Researcher: The target is an HTH arsR-type domain-containing protein.

Target sequence: MKNTLEIDAMRESAASVVNIIKSLANTDRLVILCHLAHEELNVSQIEDKTQILQPTLSQQLMMLRKSDVVQTRRDGKQIFYSIKDEKLTIVLNTLYTLYCPNDK

Starting minibinder: NKEEEKLESEEDRQQYEIYQFMIENMEQSIDQLEDKIEKLKKSGSDSEELRKAEERLRQYKEYYRRMKREFRRLLNQ

Structure prediction before any mutation:
């Protein structure tokens, strides 16, 4: 049936979206991602901006990396994090616009 | 069994990667905190901020040493 291939493709897309949603379903991870939506940051910069301390910070970054939500770039001794998918940046900005009343 | 061997190897590989990631990030946090402490000493900054930073450095180093011991245990299995 023609619709079998379309349903399989939809399920693959939904799994990817679910992975993104799971990454957002934690306060610390959401705050980290919102900062990364604006700029590439290393671990210390993330720690300073979010006030998330070790080892929690590294645990959350690992979850984001394993979910393929962030990517890394090595510059000497430092590792910089950025959002891998620009579509996620759009989602984060939308969520911020809709749910952050202090800046409206 | 080949399938069983794959699962065991994949679990070991995943745990190895987790420890490596945690250790590397802890090293970066420790280095940056040491740099922050040095800057605070040079600037003559508030002694409360310096004391908090030094206490945090001690806590980070203790966690780092524990993580390295656990990693060595994993490697010796």
């Amino acid at each position: 049936m023609k619709n079998t291939l379309e349903i399989d493709a939809m399920r693959e897309s939904a799994a990817s979206v679910v992975n993104i949603i799971k990454s957002l379903a934690n306060t610390d991870r959401l705050v980290i991602l919102c900062h990364l939506a604006h700029e590439e940051l290393n671990v210390s910069q993330i720690e300073d901006k979010t006030q998330i301390l070790q080892p929690t910070l590294s645990q959350q970054l690992m979850m984001l990396r394993k979910s393929d939500v962030v990517q890394t770039r090595r510059d000497g001794k430092q590792i910089f994090y950025s959002i891998k998918d620009e579509k996620l940046t759009i989602v984060l900005n939308t969520l911020y616009t809709l749910y952050c009343p202090n800046d409206k | 069994n080949k399938e069983e061997e794959k699962l065991e190897s994949e679990e070991d590989r995943q745990q190895y990667e987790i420890y490596q990631f945690m250790i590397e990030n802890m090293e970066q946090s420790i280095d940056q905190l040491e740099d922050k402490i040095e800057k605070l000493k040079k600037s003559g900054s508030d002694s409360e901020e310096l004391r908090k930073a030094e206490e945090r450095l001690r806590q980070y180093k203790e966690y780092y040493r524990r993580m390295k011991r656990e990693f060595r245990r994993l490697l010796n299995q």

Modeller: Every structure and binding effect here is a computed estimate, and none has been measured.

Researcher: The first design is Asn25Asp, in binder helix 2. Asn25 touches target Val43 and hydrogen-bonds to Ser58. Does binding get worse or better?

Modeller: Worse, the prediction says. Aspartate hydrogen-bonds to target Tyr81 instead, and binder Phe21 loses contact with Ser58. A negative charge may be costly in this partly enclosed spot. The starting design remains the running best.

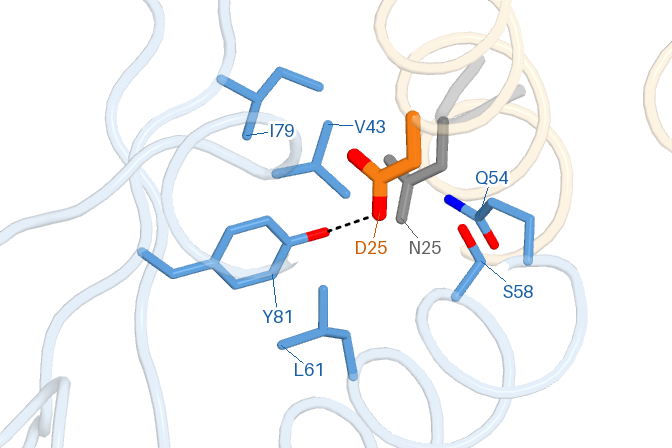
Asn25Asp near target Val43, Ser58 and Tyr81, with the old side chain gray, the new one orange and target residues blue. Each close-up shows one of several predicted models, with close polar atoms joined by dashes; the text counts only contacts that most of the models share.

Researcher: Binder Met26 and Ser29 both touch target Gln54, the serine with a hydrogen bond. What happens if we go with Met26Tyr + Ser29Lys?

Modeller: Predicted binding gets much weaker, and no reliable bound arrangement emerges. The larger side chains may crowd Gln54, but neither mutation can be blamed alone.

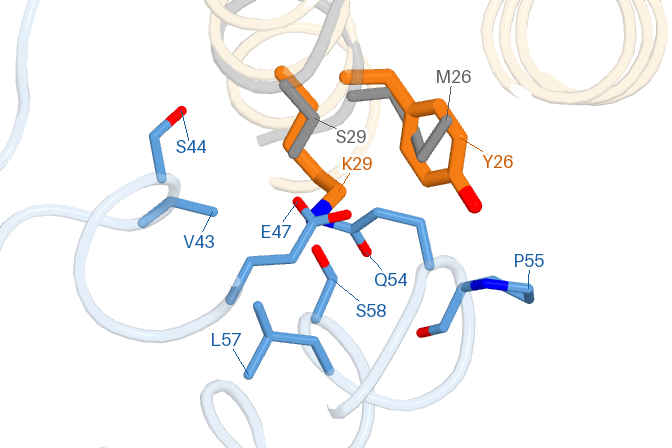
Met26Tyr + Ser29Lys laid onto the earlier design's pose, near target Glu47, Gln54 and Pro55.

Researcher: Binder Phe21 lies against target Ser58, Leu61, Met62, Arg65 and Tyr81. Does Phe21Met tend to improve or spoil binding?

Modeller: It seems to do neither in the prediction. Methionine keeps Met62 and reaches target Ile79. Binder Glu24 and Gln28 gain contacts, while Met22 and Asn25 lose packing against Ser58. The gains may offset the losses, and the mutation is not kept.

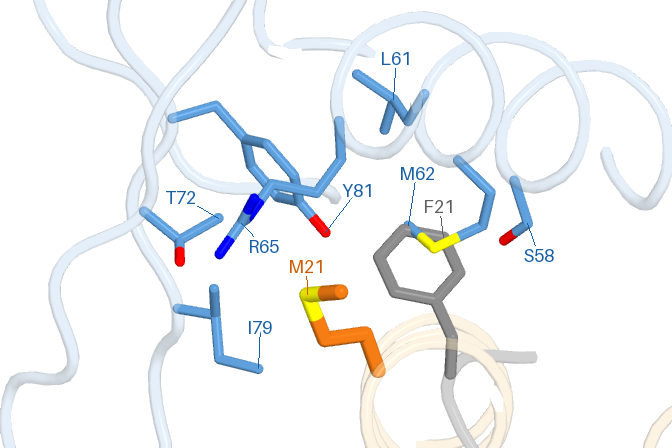
Phe21Met among target Leu61, Met62, Arg65, Ile79 and Tyr81.

Researcher: Gln14, in binder helix 2, has no consistent contact with the target. Does the design bind better with Gln14Asn?

Modeller: No, predicted binding is about the same. The shorter amide also makes no lasting contact, so there is probably little to gain or lose. Gln14 stays.

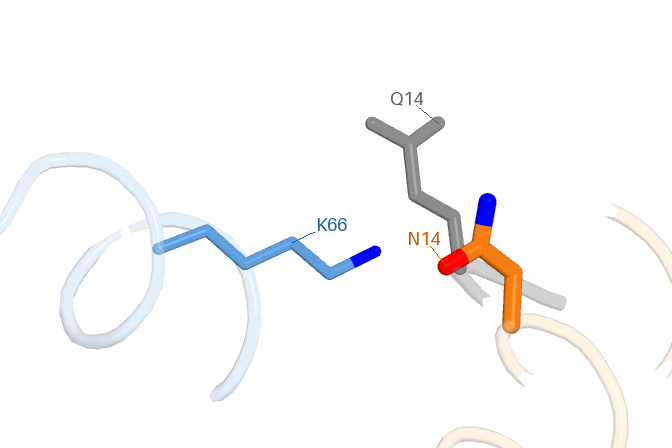
Gln14Asn, shown with target Lys66.

Researcher: Back to binder Met26, which rests against target Gln54. Is binding worse or better with Met26Ser?

Modeller: Most likely worse, as modelled. Serine makes no sustained contact, probably because it is too short to cover Gln54 as the flexible methionine does. Met26 stays.

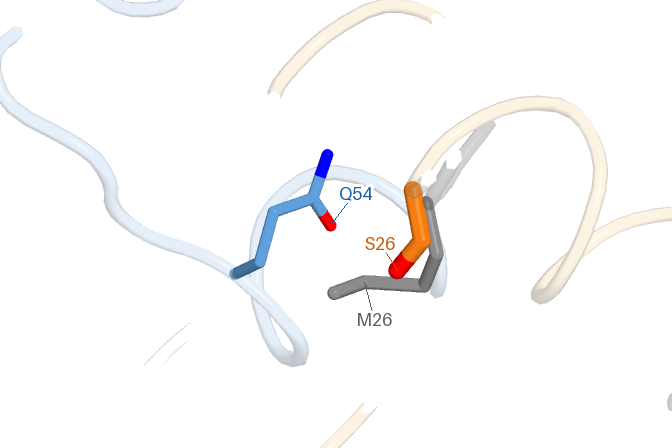
Met26Ser beside target Gln54.

Researcher: Binder Gln32 touches target Ser44. What happens with Gln32Arg?

Modeller: Nothing really; predicted binding is roughly unchanged. Arginine touches the same serine and forms no salt bridge, so its charge appears to add little. We still have the starting design.

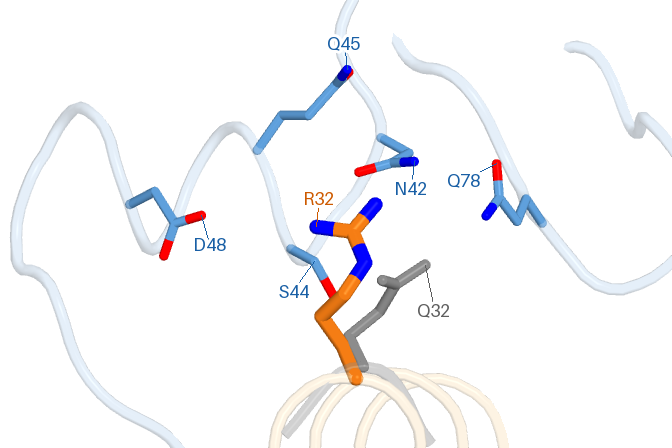
Gln32Arg near target Ser44, Gln45 and Asp48.

Researcher: Binder Gln28 contacts target Val43, one helical turn from Gln32 and its contact with Ser44. Would Gln28Glu + Gln32Ser improve or spoil binding?

Modeller: It is predicted to improve it, and this becomes the running best. Glu28 touches target Asn42, Val43 and Gln78, hydrogen-bonding to Asn42 and to the backbone of Val43 and Ile79. Ser32 only grazes Ser44. A carboxylate plausibly suits the start of the target helix at Val43, where backbone NH groups lack partners. The smaller serine may also help, so the credit belongs to the pair.

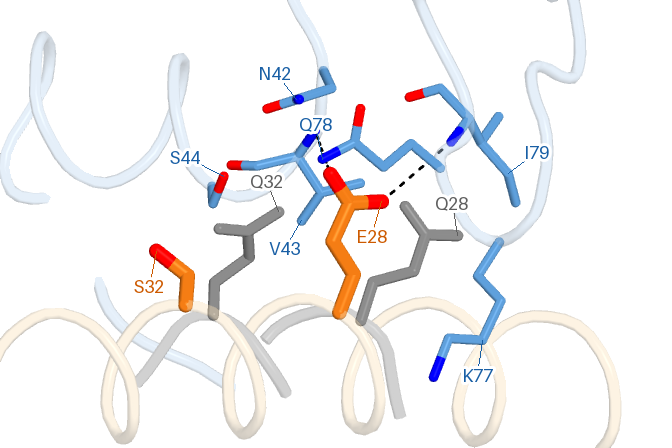
Gln28Glu + Gln32Ser near target Asn42, Val43, Ser44, Gln78 and Ile79.

Researcher: In this running best, binder Asn25 still touches target Val43 and hydrogen-bonds to Ser58. Does Asn25Asp bind better here?

Modeller: No, it is again predicted to be worse. Aspartate now hydrogen-bonds to both Ser58 and Tyr81, but binder Phe21 loses target Ser58, Leu61 and Met62. Both attempts suggest that the charge unsettles neighbouring packing, which an extra hydrogen bond does not repay. Asn25 stays.

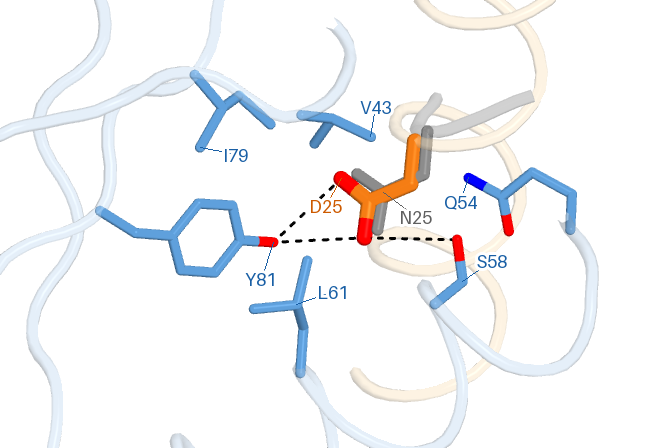
Asn25Asp near target Ser58, Leu61 and Tyr81.

Researcher: Tyr60, in binder helix 3, lies against target Glu47 and Gln54, hydrogen-bonding to Glu47 and the Gln54 backbone. Is Tyr60Gln worse or better?

Modeller: Much worse, by the prediction. Glutamine keeps the Glu47 bond and touches Gln54, but loses the backbone bond and the packing against Glu47. Binder Asn25 switches from Ser58 to Tyr81, and binder Arg56 gains a salt bridge to Glu47. The rigid ring probably holds its hydroxyl between the partners in a way a flexible amide cannot. Tyr60 stays.

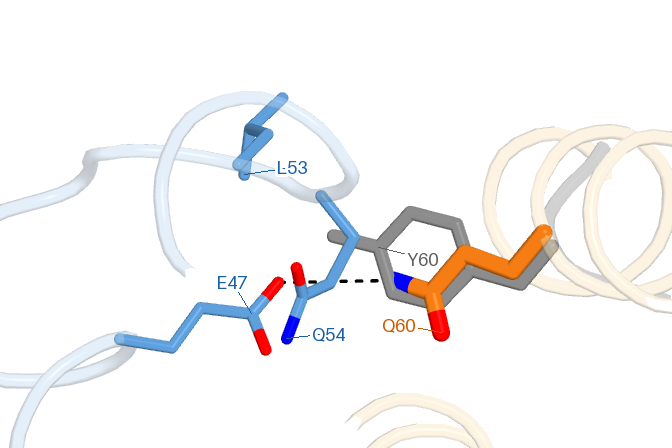
Tyr60Gln near target Glu47, Leu53 and Gln54.

Researcher: Binder Phe21 still contacts target Ser58, Leu61, Met62, Arg65 and Tyr81. What happens with Phe21Met now that Glu28 and Ser32 are present?

Modeller: Predicted binding improves, giving a new running best. Methionine touches target Met62, Thr72 and Ile79. Binder Asn25 gains a hydrogen bond to Tyr81 but packs less against Ser58, and Glu28 lets go of Asn42. A flexible chain may fit better between the target's helix and strands. Since the same mutation was neutral earlier, its benefit seems to depend on the changes at 28 and 32.

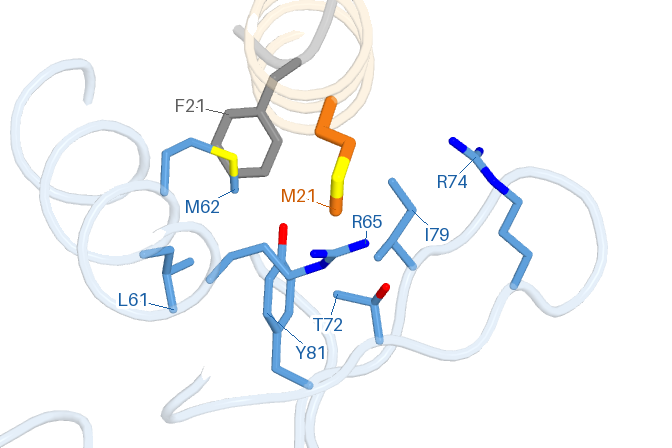
Phe21Met near target Met62, Thr72, Ile79 and Tyr81.

Researcher: Binder Glu17 just brushes target Arg65, and binder Asp31 just brushes Lys77. Does Glu17Asp + Asp31Asn improve or spoil binding?

Modeller: Neither, it seems from the prediction. Both faint contacts disappear, suggesting that these opposite charges at the rim contribute little. The running best is unchanged.

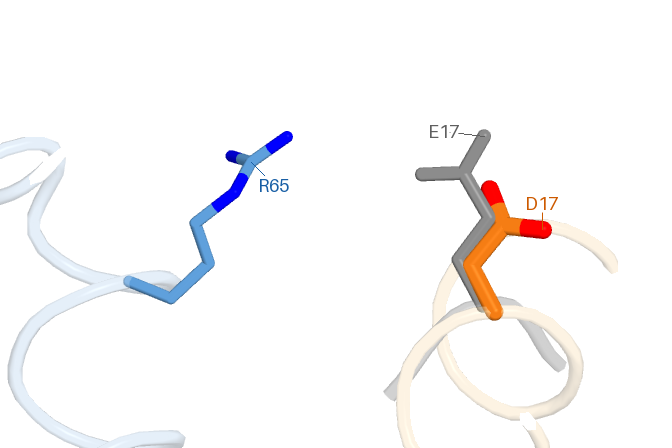
Glu17Asp, shown with target Arg65.

Researcher: Binder Met22 sits against target Ser58 and Met62, and Arg56, in binder helix 3, against Leu53. Does Met22Ile + Arg56Met bind better?

Modeller: No, it is predicted to be far worse, and is dropped. Ile22 hardly reaches Ser58 and loses Met62, while Met56 still touches Leu53. Binder Met21 loses Ile79, though Glu28 gains a bond to the Val43 backbone. Branched isoleucine may lack the necessary reach, but removing the arginine's charge could matter too.

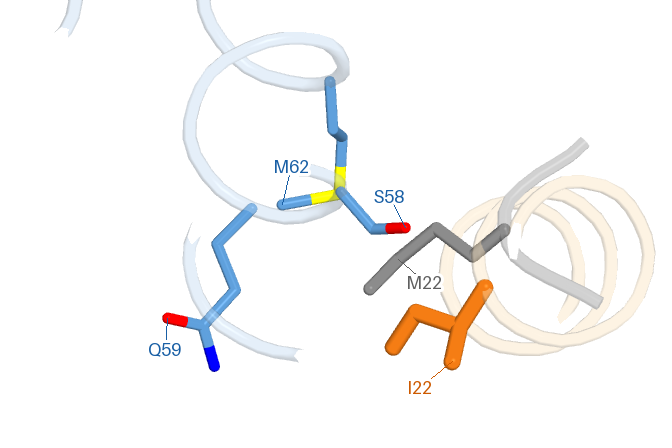
Met22Ile near target Ser58, Gln59 and Met62.

Researcher: And Met22Phe alone, at that same contact with target Ser58 and Met62: worse or better?

Modeller: Worse is the expectation. Phenylalanine keeps both partners and adds target Gln59, so the contacts don't explain the decline. Perhaps this site prefers a flexible, unbranched chain. Met22 stays.

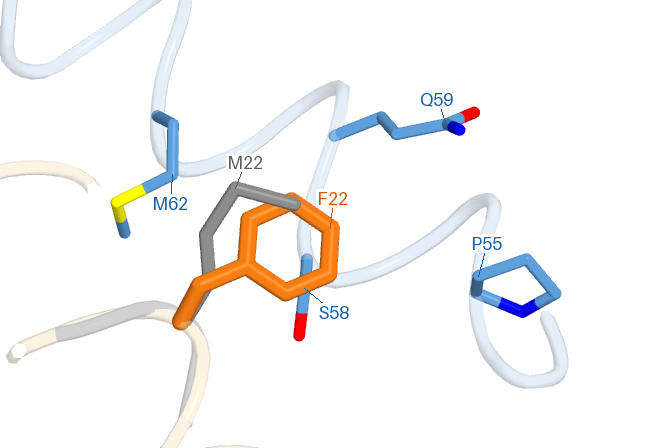
Met22Phe near target Ser58, Gln59 and Met62.

Researcher: Binder Ile18 touches target Met62, and Tyr63, in binder helix 3, touches Pro55. What happens with Ile18Asn + Tyr63Asp?

Modeller: Predicted binding gets weaker, so neither is kept. Asn18 retains Met62, adds Lys66 and hydrogen-bonds to Arg65. Asp63 and now binder Met26 touch Pro55. However, binder Met21 loses Met62, Asn25 its bond to Ser58, and Glu28 its contact with Val43. Polar groups probably suit methionine and proline surfaces poorly, though the two effects cannot be separated.

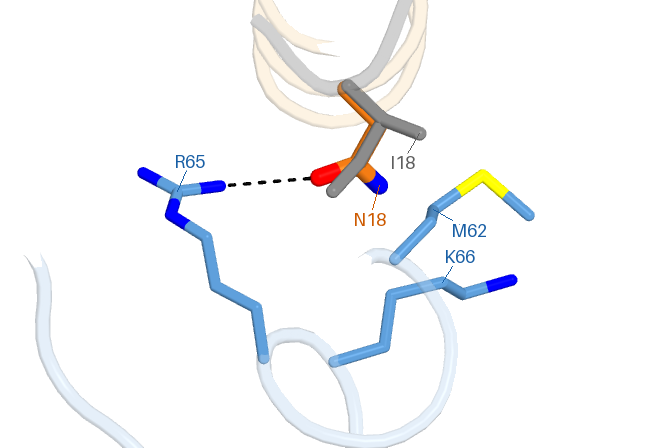
Ile18Asn near target Met62, Arg65 and Lys66.

Researcher: Binder Glu28 now touches target Val43, Ser44 and Gln78, hydrogen-bonding to Ser44, while Tyr60 bridges target Glu47 and Gln54. Does Glu28Gln + Tyr60Ile improve or spoil binding?

Modeller: It is predicted to spoil it badly, leaving no trustworthy model of the complex, and is dropped. Isoleucine cannot make tyrosine's side-chain hydrogen bonds. Replacing Tyr60 alone was already very costly, so this says little about Glu28 itself.

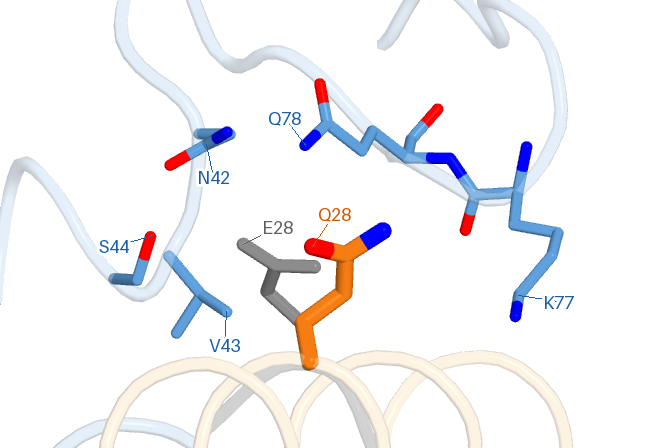
Glu28Gln laid onto the earlier design's pose, near target Val43, Ser44 and Gln78.

Researcher: Binder Ser29 hydrogen-bonds to target Glu47 and Gln54. Does the design bind better with Ser29Val?

Modeller: No, far worse in the prediction. Valine loses both bonds and touches target Ser44 instead. Binder Met21 trades Ile79 for Leu61, Met22 loses Met62, and Asn25 loses its Tyr81 bond, although Glu28 gains one to the Ile79 backbone. This spot appears to need a small polar group, which also fits the earlier design containing Lys29. Ser29 stays.

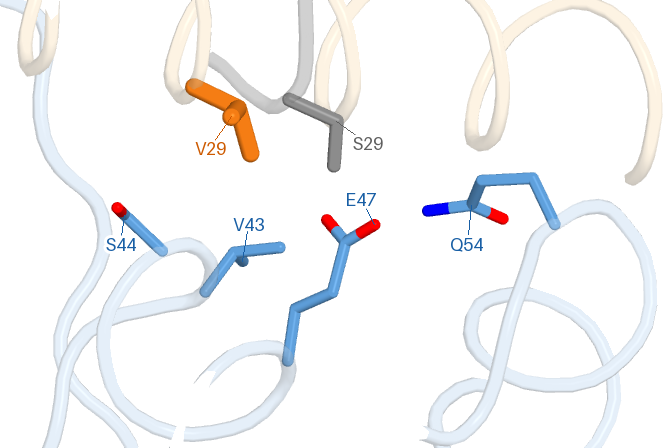
Ser29Val near target Ser44, Glu47 and Gln54.

Researcher: Which design is best overall?

Modeller: The one carrying Phe21Met + Gln28Glu + Gln32Ser. It is predicted to bind far better than the start, with a confidently modelled interface.

Final sequence: NKEEEKLESEEDRQQYEIYQMMIENMEESIDSLEDKIEKLKKSGSDSEELRKAEERLRQYKEYYRRMKREFRRLLNQ

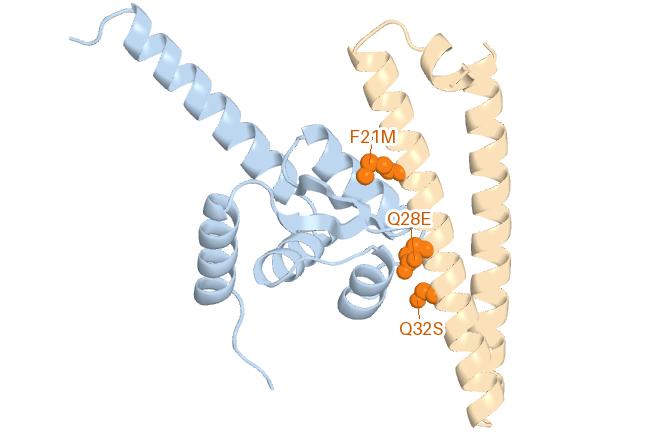
The whole final complex, with the target pale blue, the binder pale orange and side chains that differ from the start as orange spheres.

Researcher: What does this target want from a binder?

Modeller: The predictions favor a precise polar fit around target Glu47 and Gln54: a small hydroxyl at binder position 29, tyrosine at 60 and methionine at 26. They favor neutral asparagine at 25, bonding to target Ser58 and Tyr81, and glutamate at 28 near target Val43 and Ser44, accompanied by serine at 32.

With that pair present, flexible methionines at binder positions 21 and 22 suit the surface around target Met62. Binder Ile18 and Tyr63 are best left to cover target Met62 and Pro55, though they were only changed together. The final model also has salt bridges from binder Glu24 to target Arg74 and binder Lys36 to target Asp48, neither probed by mutation. Binder positions 14, 17 and 31 tolerate conservative changes.

The predictions argue against a negative charge at 25, a larger or nonpolar residue at 29, a short one at 26, a ring or probably a branch at 22, and losing the tyrosine at 60.